User: The target is the regulatory protein RecX from Acinetobacter.

Target sequence: MSFWQKLFMANQQQNEQKNQIACVENDCSCKSNDQLLSALLKAQDEDVIVGIKKVLMSRGYSRKELNQLQHPPIQ

Starting minibinder: SAAEAAAEAEERDARSKRAITRLALRYVDTHEMPARELRMGLSFVRMLADQVRRQAREAKVKKFARAFGRIYKRLLRIIRKLERKLRALQ

Backbone model:
């Protein structure tokens, strides 16, 4: 794959990811915080995880708070 | 908030296009290319410049309009470099 083809693919991948995240955000917009927190803990797809986190952060959750819920500290 | 989430998405996009622009400029400055590869580069950089120009024009937040505007100006310089190199082969 040529250098220019690699740059083209990188730009297309960014555009695709932006579109997928926007779709997840739209689907999440009508759900309660409890529903979104449950979905966050179950999600495996990175684009789904990012979209859920963006909606929860728009509703007042911090990134640190959401990361701790997703990855609790080891005791 | 919704405004912070939208700003984060735009910042990520600007960062990606800035990185792509830097890689393109470095490659043009450090590699010799045959005419076919120069034309491929022109096609890509012109397409990206058109996209970035539109993003700068449509940005709702001044800092993003400026960020995409700066990226656009750099892409125009790369286009001029590629055009000069292609003329030199003809």
């Amino acid at each position: 794959m040529s250098f220019w083809q690699k740059l083209f693919m990188a730009n297309q991948q960014q555009n695709e990811q932006k579109n997928q995240i926007a779709c997840v955000e739209n689907d999440c917009s009508c759900k309660s915080n409890d529903q979104l927190l449950s979905a966050l803990l179950k999600a495996q797809d990175e684009d789904v995880i990012v979209g859920i986190k963006k909606v929860l952060m728009s509703r007042g959750y911090s990134r640190k708070e959401l990361n701790q819920l997703q990855h609790p500290p080891i005791q | 908030s919704a405004a912070e989430a939208a700003a984060e998405a735009e910042e990520r996009d600007a960062r990606s296009k800035r990185a792509i622009t830097r890689l393109a400029l470095r490659y043009v400055d450090t590699h010799e290319m045959p005419a076919r590869e120069l034309r491929m580069g022109l096609s890509f950089v012109r397409m990206l410049a058109d996209q970035v120009r539109r993003q700068a024009r449509e940005a709702k937040v001044k800092k993003f309009a400026r960020a995409f505007g700066r990226i656009y100006k750099r892409l125009l310089r790369i286009i001029r470099k590629l055009e000069r190199k292609l003329r030199a082969l003809q």

Model: All structures and outcomes here come from computed predictions, not from measurements.

User: How do A9D and S16L alter the binder's predicted recognition of the target?

Model: Predicted recognition improves, and this variant becomes the template. Both changes lie in the binder's first helix. Ala9 hardly reaches target Lys54, whereas Asp9 forms a salt bridge with it. Leu16 rests against target Gln14, as serine did, and binder Glu10 loses its bridge to target Lys18. The new charge pair plausibly helps, though neither change is tested alone.

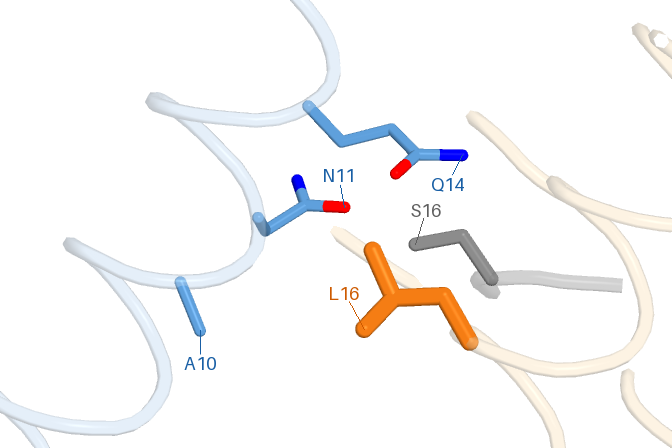
S16L beside target Ala10, Asn11 and Gln14, with the old side chain gray, the new one orange and target residues blue. Only one of the repeated predictions is pictured each time, with dashes for its possible hydrogen bonds; the text counts only contacts that most of the models share.

User: Is the target expected to be bound less tightly after E8R and M40L?

Model: Yes, less tightly in the prediction, so the template stays. In helix 1, Arg8 replaces a salt bridge to target Arg63 with a close approach of positive charges, which probably repel. In helix 2, Leu40 contacts target Trp4, where methionine met target Gln5.

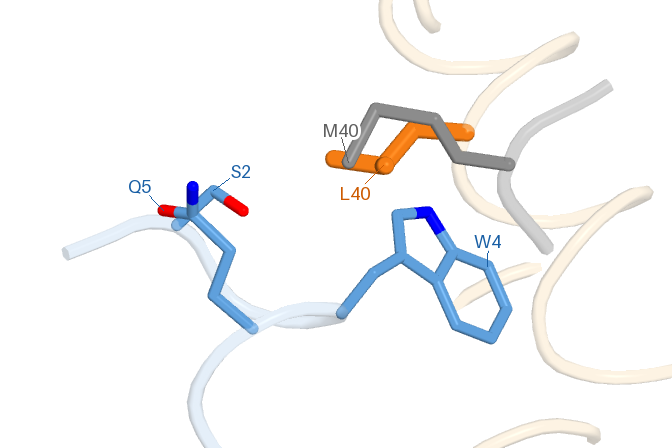
M40L with target Ser2, Trp4 and Gln5.

User: Would Y27W and M47E strengthen the modelled grip?

Model: No, modelled binding stays roughly where it was, and neither is kept. In helix 1, Trp27 retains tyrosine's contact with target Phe3 but not with Trp4. In helix 2, Glu47 gives up methionine's packing against target Phe8. Target Trp4 also exchanges binder Glu37 for Met40, so this patch seems to tolerate some rearrangement.

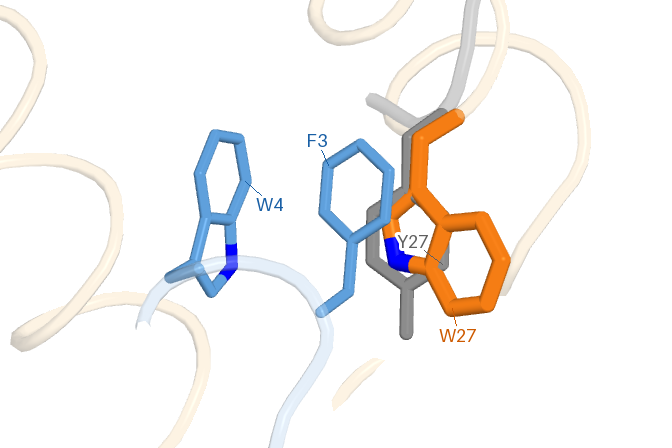
Y27W with target Phe3 and Trp4.

User: Classify the variant with D13A and L23P by predicted affinity: enhancing, reducing or neutral.

Model: It is predicted to be affinity-reducing and is dropped. Binder Asp13 only grazes the target here, and alanine makes no lasting contact. Leu23 lies against target Leu7, while Pro23 merely brushes target Phe3. Proline may distort helix 1, which would fit the reshuffling along it: binder Glu8 switches from target Arg63 to Lys54, and binder Asp9 loses its salt bridge.

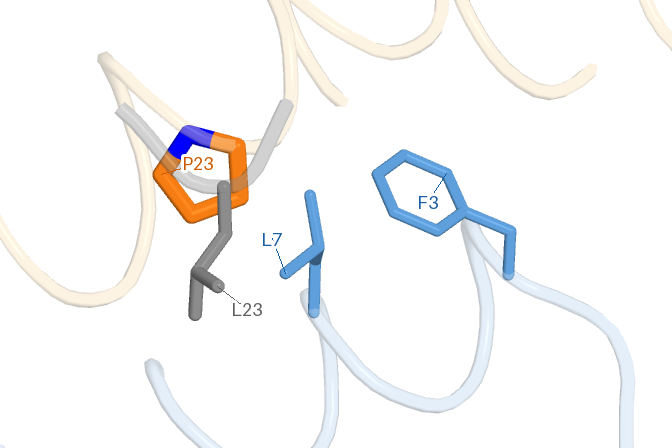
L23P with target Phe3 and Leu7.

User: Is the variant with D9A and Q51R predicted to bind less well than the template?

Model: Yes, weaker binding is predicted, and the template stands. Ala9 cannot pair with target Lys54. In helix 2, Arg51 abandons glutamine's hydrogen bond to target Asn11 and only skims target Asn15. The binder shifts, and its Glu8 parts from target Arg63. The lost charge pairs are a likely cost.

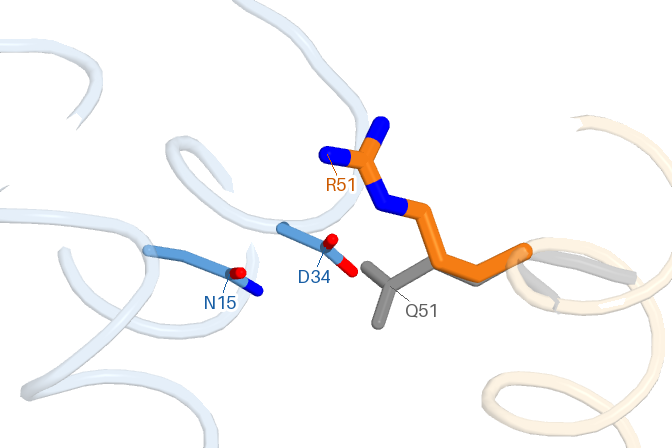
Q51R with target Asn15 and Asp34, the old binder overlaid on the new pose.

User: Does predicted binding survive A5I and E37F intact?

Model: No, it is predicted to weaken greatly, and both are discarded. In the template, Ala5 in helix 1 touches target Lys54, while Glu37 in helix 2 lies against target Trp4 and shares a backbone hydrogen bond with it. The variant cannot be placed reliably, so its contacts offer no explanation.

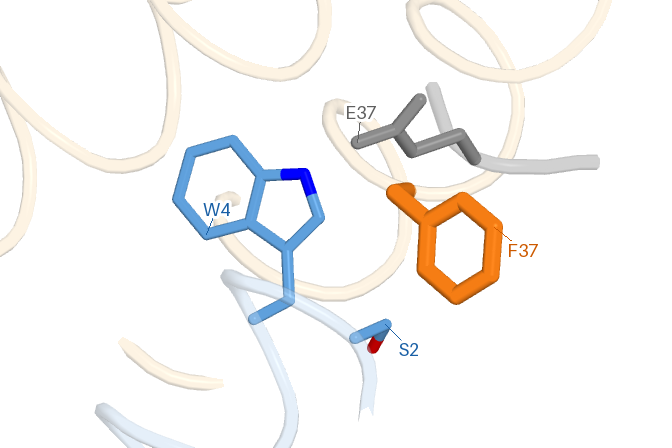
E37F with target Ser2 and Trp4, the variant overlaid on the earlier design's pose.

User: How do A6I and L16A alter recognition in the model?

Model: Modelled recognition improves, making this the template. Position 6 of helix 1 has no stable target contact before or after, and Ala16 meets target Gln14 as leucine did. The benefit may be indirect: binder Glu4 gains a hydrogen bond to the backbone of target Arg63, binder Lys17 gains one to target Gln14, and binder Met40 reaches target Trp4.

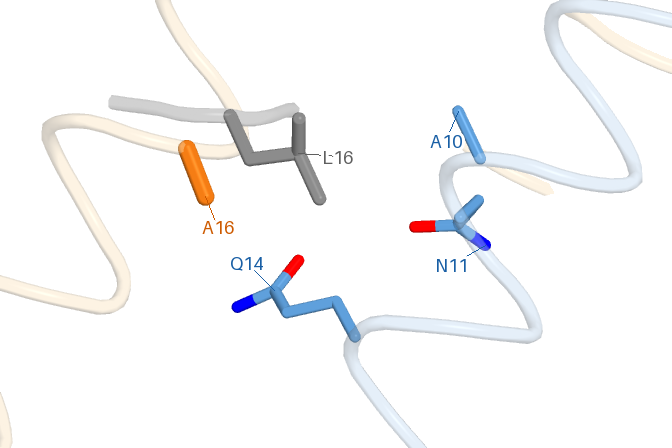
L16A with target Ala10, Asn11 and Gln14.

User: Is RecX predicted to be held less tightly after A24Y and Q51S?

Model: Yes, far less tightly by prediction, so the template is unchanged. Ala24 in helix 1 sits against target Trp4, and binder Gln51 hydrogen-bonds to target Asn11. Tyrosine might crowd the tryptophan and serine might fall short of the asparagine, but without a trustworthy model of this complex both ideas are conjecture.

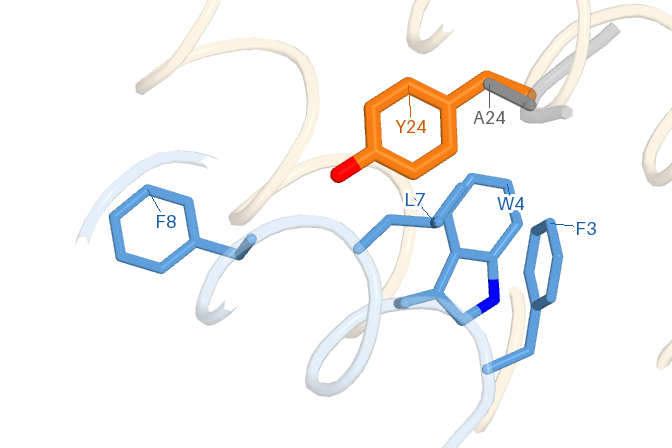
A24Y with target Phe3, Trp4, Leu7 and Phe8.

User: Would A24M and M47I strengthen the computed grip?

Model: No, the computed grip weakens, and neither carries forward. Met24 extends beyond target Trp4 to Leu7, but binder Ile20 and Tyr27 lose contact with Leu7 and Trp4 respectively. Ile47 also loses methionine's hold on target Phe8. A larger residue at binder position 24 may displace its neighbours, though either change could be responsible.

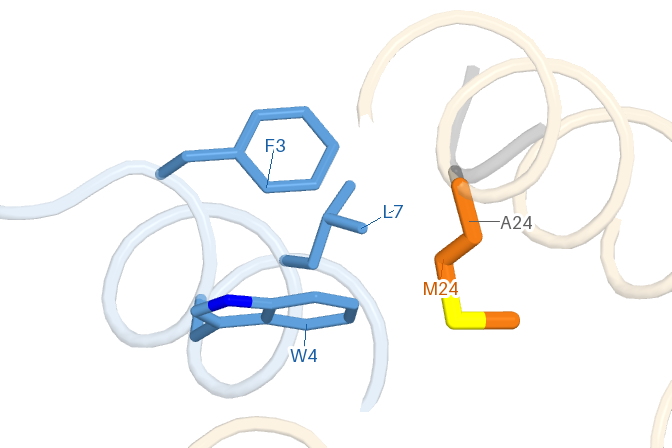
A24M with target Phe3, Trp4 and Leu7.

User: Is the variant with E8D and L23E predicted to be affinity-enhancing, affinity-reducing or neutral?

Model: Affinity-enhancing, by prediction, and it becomes the template. The shorter Asp8 keeps the salt bridge to target Arg63 without glutamate's packing, and binder Glu4 leaves target Met57 and bridges to that arginine too. Glu23 only grazes target Phe3 and Leu7, where leucine sat against Leu7. Flanking the arginine with acids may outweigh that lost hydrophobic contact.

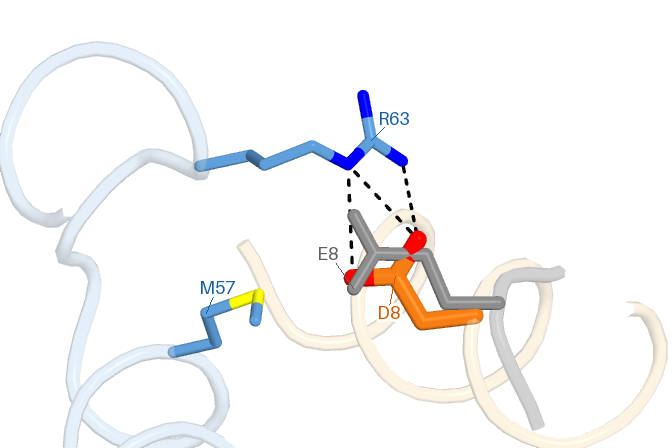
E8D with target Met57 and Arg63.

User: Would poorer binding than the template's be expected with R12E and E23L?

Model: Yes, weaker binding is expected, so both are set aside. In helix 1, Glu12 removes a positive charge near target Lys54 and lightly touches target Gln14. Leu23 regains target Leu7, while binder Ile20 loses it. Both changes look chemically reasonable, and the contacts do not clearly explain the decline.

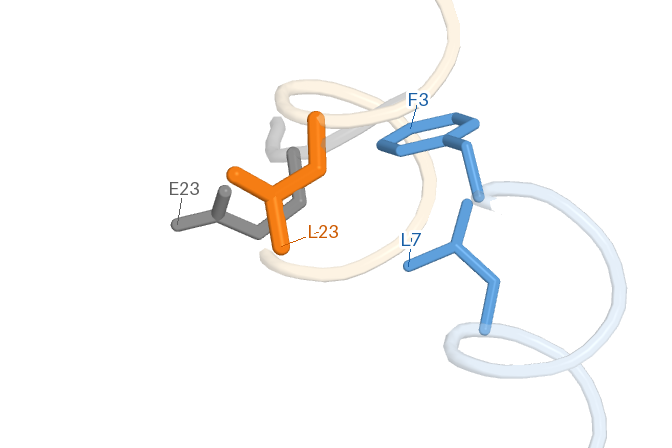
E23L with target Phe3 and Leu7.

User: Does modelled binding come through Y27F and E37D intact?

Model: Yes, it is modelled as about the same, and the template stays. Phe27 keeps target Phe3, and Asp37 keeps the backbone hydrogen bond with target Trp4, although both stop packing against that tryptophan. Preserving a ring and an acid at these positions appears sufficient.

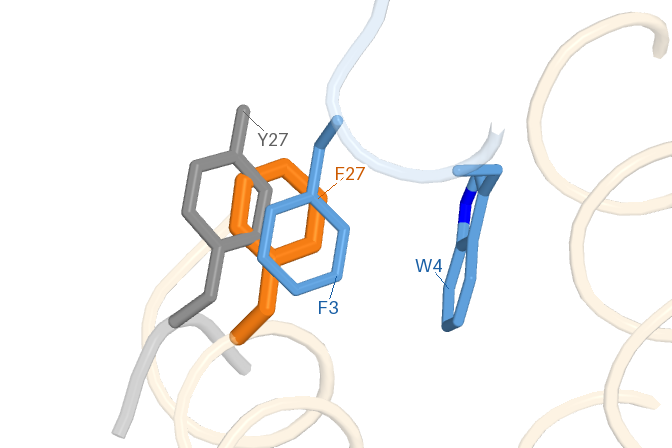
Y27F with target Phe3 and Trp4.

User: What do E4T and E37F do to predicted recognition?

Model: Predicted recognition worsens sharply, and the variant is dropped. Near the start of helix 1, Thr4 loses glutamate's salt bridge and hydrogen bond to target Arg63. Binder Ser1 and Ala2 also lose their backbone bonds to target Tyr61 and Met57. Phe37 retains the contacts with target Trp4 and adds Ser2. This suggests a loosened binder N-terminus, but phenylalanine may contribute too.

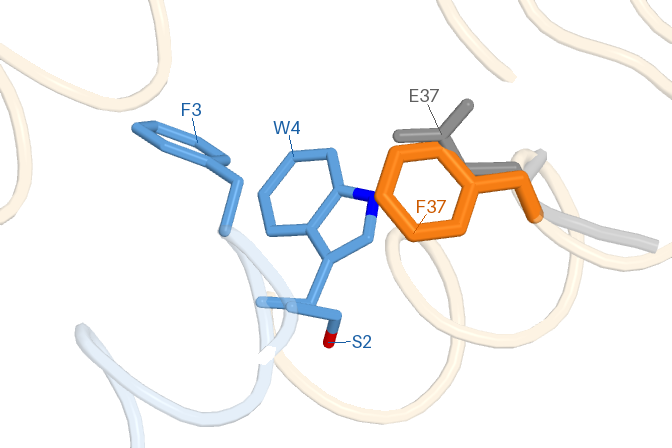
E37F with target Ser2, Phe3 and Trp4, the old binder overlaid on the new pose.

User: Will the target be bound less tightly in the model after I20L and A24S?

Model: No, about equally tightly in the model, and the template is retained. In helix 1, Leu20 keeps target Asn11 but loses Leu7. Ser24 still fits against target Trp4, probably because it is small. Binder Asp13 and Lys17 lose hydrogen bonds around target Asn11 and Gln14 with no evident net cost.

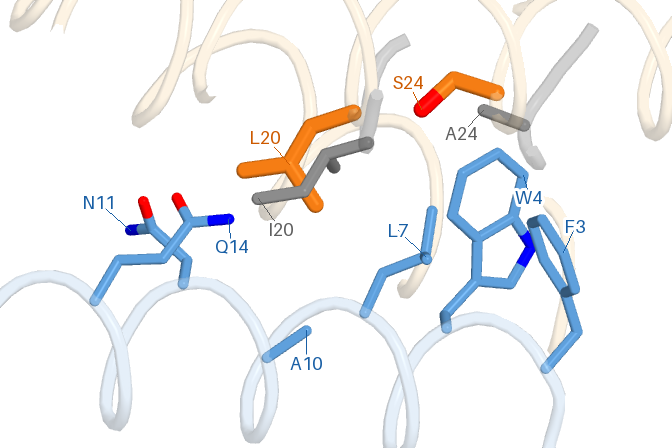
I20L and A24S with target Trp4, Leu7, Asn11 and Gln14.

User: Would M40Y and F44V tighten the predicted grip?

Model: No, predicted binding hardly moves, so neither is adopted. Both lie in helix 2. Tyr40 covers target Trp4 and Gln5 as methionine did. Phe44 spans target Trp4, Leu7 and Phe8, whereas valine reaches only Phe8, and binder Glu37 loses its backbone hydrogen bond. The tyrosine ring, or a new contact between binder Leu48 and target Asn11, may compensate.

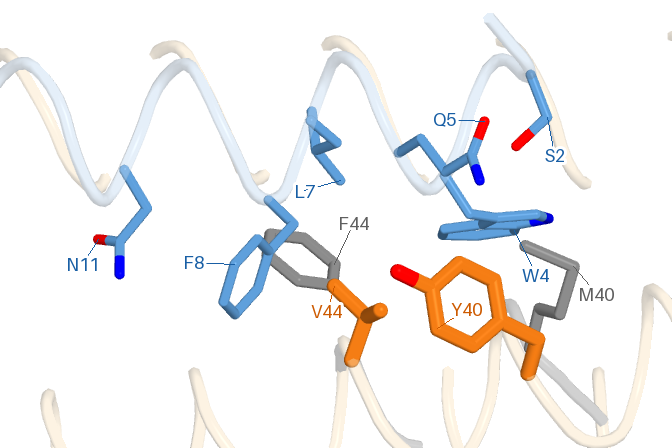
M40Y and F44V with target Trp4, Gln5, Leu7 and Phe8.

User: Classify the expected effect of E4N and Y27I on affinity.

Model: They are expected to reduce affinity, and the template stands. Asn4, shorter than glutamate and uncharged, only brushes target Met57 and Arg63. Ile27 keeps target Phe3 and Trp4 and adds Leu7, which binder Ile20 loses. The missing bonds to the target's arginine are a plausible cause, though not an isolated one.

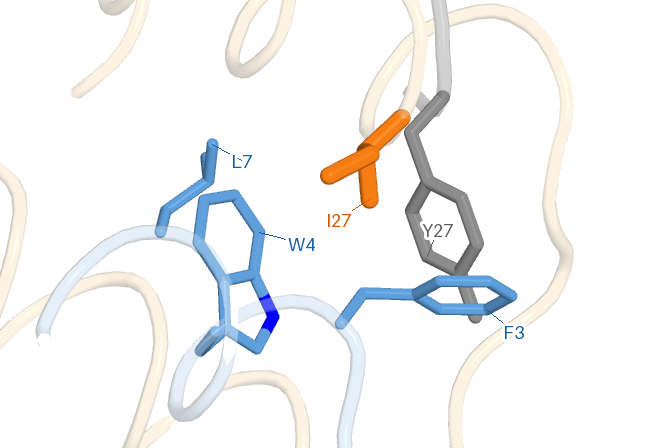
Y27I with target Phe3, Trp4 and Leu7.

User: Would the variant with V28Y and Q51Y be expected to bind less well?

Model: No, comparable binding is predicted, and neither change is kept. In helix 1, Tyr28 loses valine's contact with target Trp4. Tyr51 hydrogen-bonds to target Lys18 instead of Asn11, so one polar partner may substitute for another.

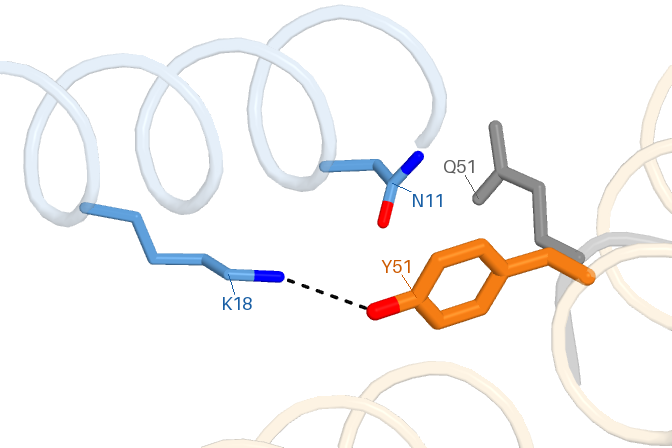
Q51Y with target Asn11 and Lys18.

User: Does computed binding survive E4M and F44V intact?

Model: No, computed binding falls steeply, and the template stays. Met4 cannot reproduce glutamate's polar bonds to target Arg63. Val44 retains only target Trp4, losing Leu7 and Phe8. Since F44V is tolerated alongside M40Y, the difference may reflect the missing acid, the absence of binder Tyr40, or both.

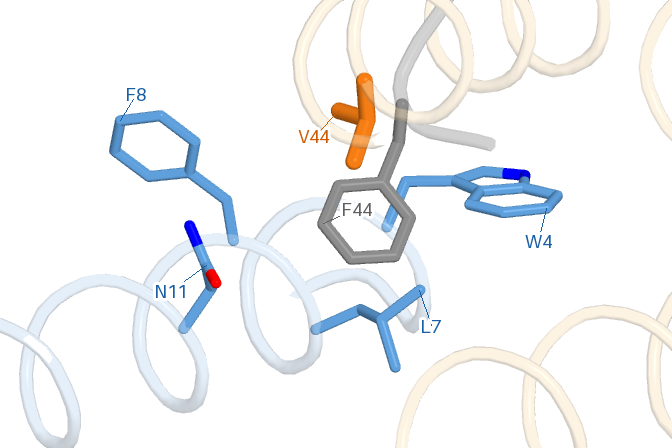
F44V with target Trp4, Leu7, Phe8 and Asn11.

User: How do S1Q and E37M alter modelled recognition?

Model: Modelled recognition becomes much worse, and both are rejected. At the binder's tip, Gln1 rests on target Gly60 and loses serine's backbone bond to target Tyr61. Binder Ala2 and Glu4 also lose hydrogen bonds to the target backbone. Met37 preserves the contacts with target Trp4 and adds Ser2, but removes a charge. Either the disturbed tip or the lost acid could matter.

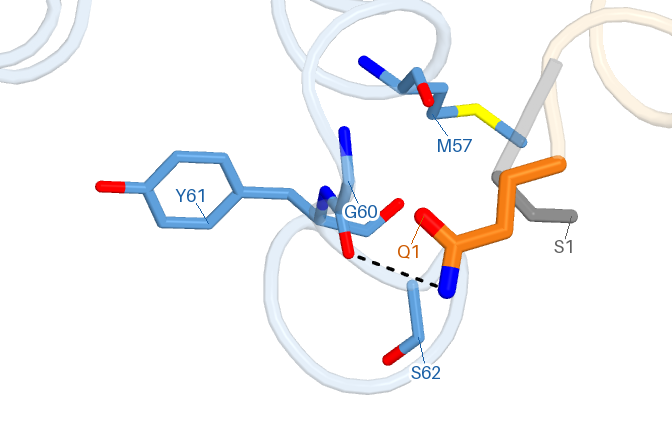
S1Q with target Met57, Gly60, Tyr61 and Ser62.

User: Which design is best overall?

Model: The template carrying A6I, E8D, A9D, S16A and L23E relative to the start. It is predicted to bind far better than the starting design, and its interface is modelled with confidence.

Final sequence: SAAEAIADDEERDARAKRAITREALRYVDTHEMPARELRMGLSFVRMLADQVRRQAREAKVKKFARAFGRIYKRLLRIIRKLERKLRALQ

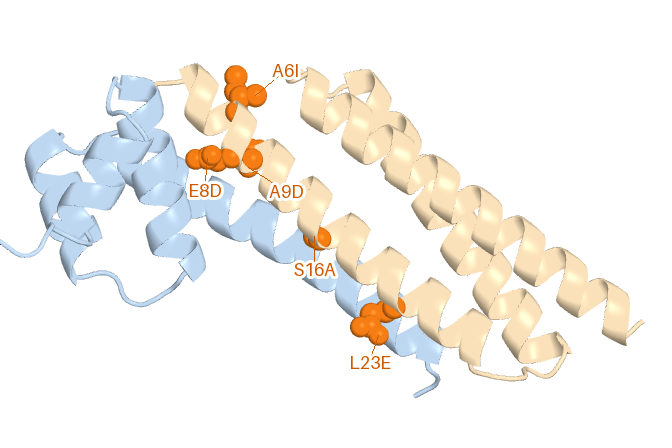
The whole final complex, with the target pale blue, the binder pale orange and side chains that differ from the start as orange spheres.

User: What does this target want from a binder?

Model: The predictions favor acids along helix 1 facing the target's positive charges: binder Glu4 and Asp8 at target Arg63, binder Asp9 at target Lys54, and binder Asp13 at target Lys18. They also favor an undisturbed tip, where binder Ser1 and Ala2 pair backbone to backbone with target Tyr61 and Met57.

The target's hydrophobic patch of Phe3, Trp4, Leu7 and Phe8 is covered by nonpolar and aromatic side chains: binder Ile20, Ala24, Tyr27, Val28, Met33, Met40, Phe44, Val45 and Met47. Several tolerate substitution, but binder position 24 fares best small, and nearby position 37 acidic. Between these regions, binder Lys17 and Gln51 supply hydrogen bonds that seem more negotiable.

The predictions argue against removing the binder's acids at 4, 9 or 37, or placing glutamine at 1, arginine at 8, proline at 23 or bulk at 24. Because the changes come in pairs, each single-position preference remains an inference.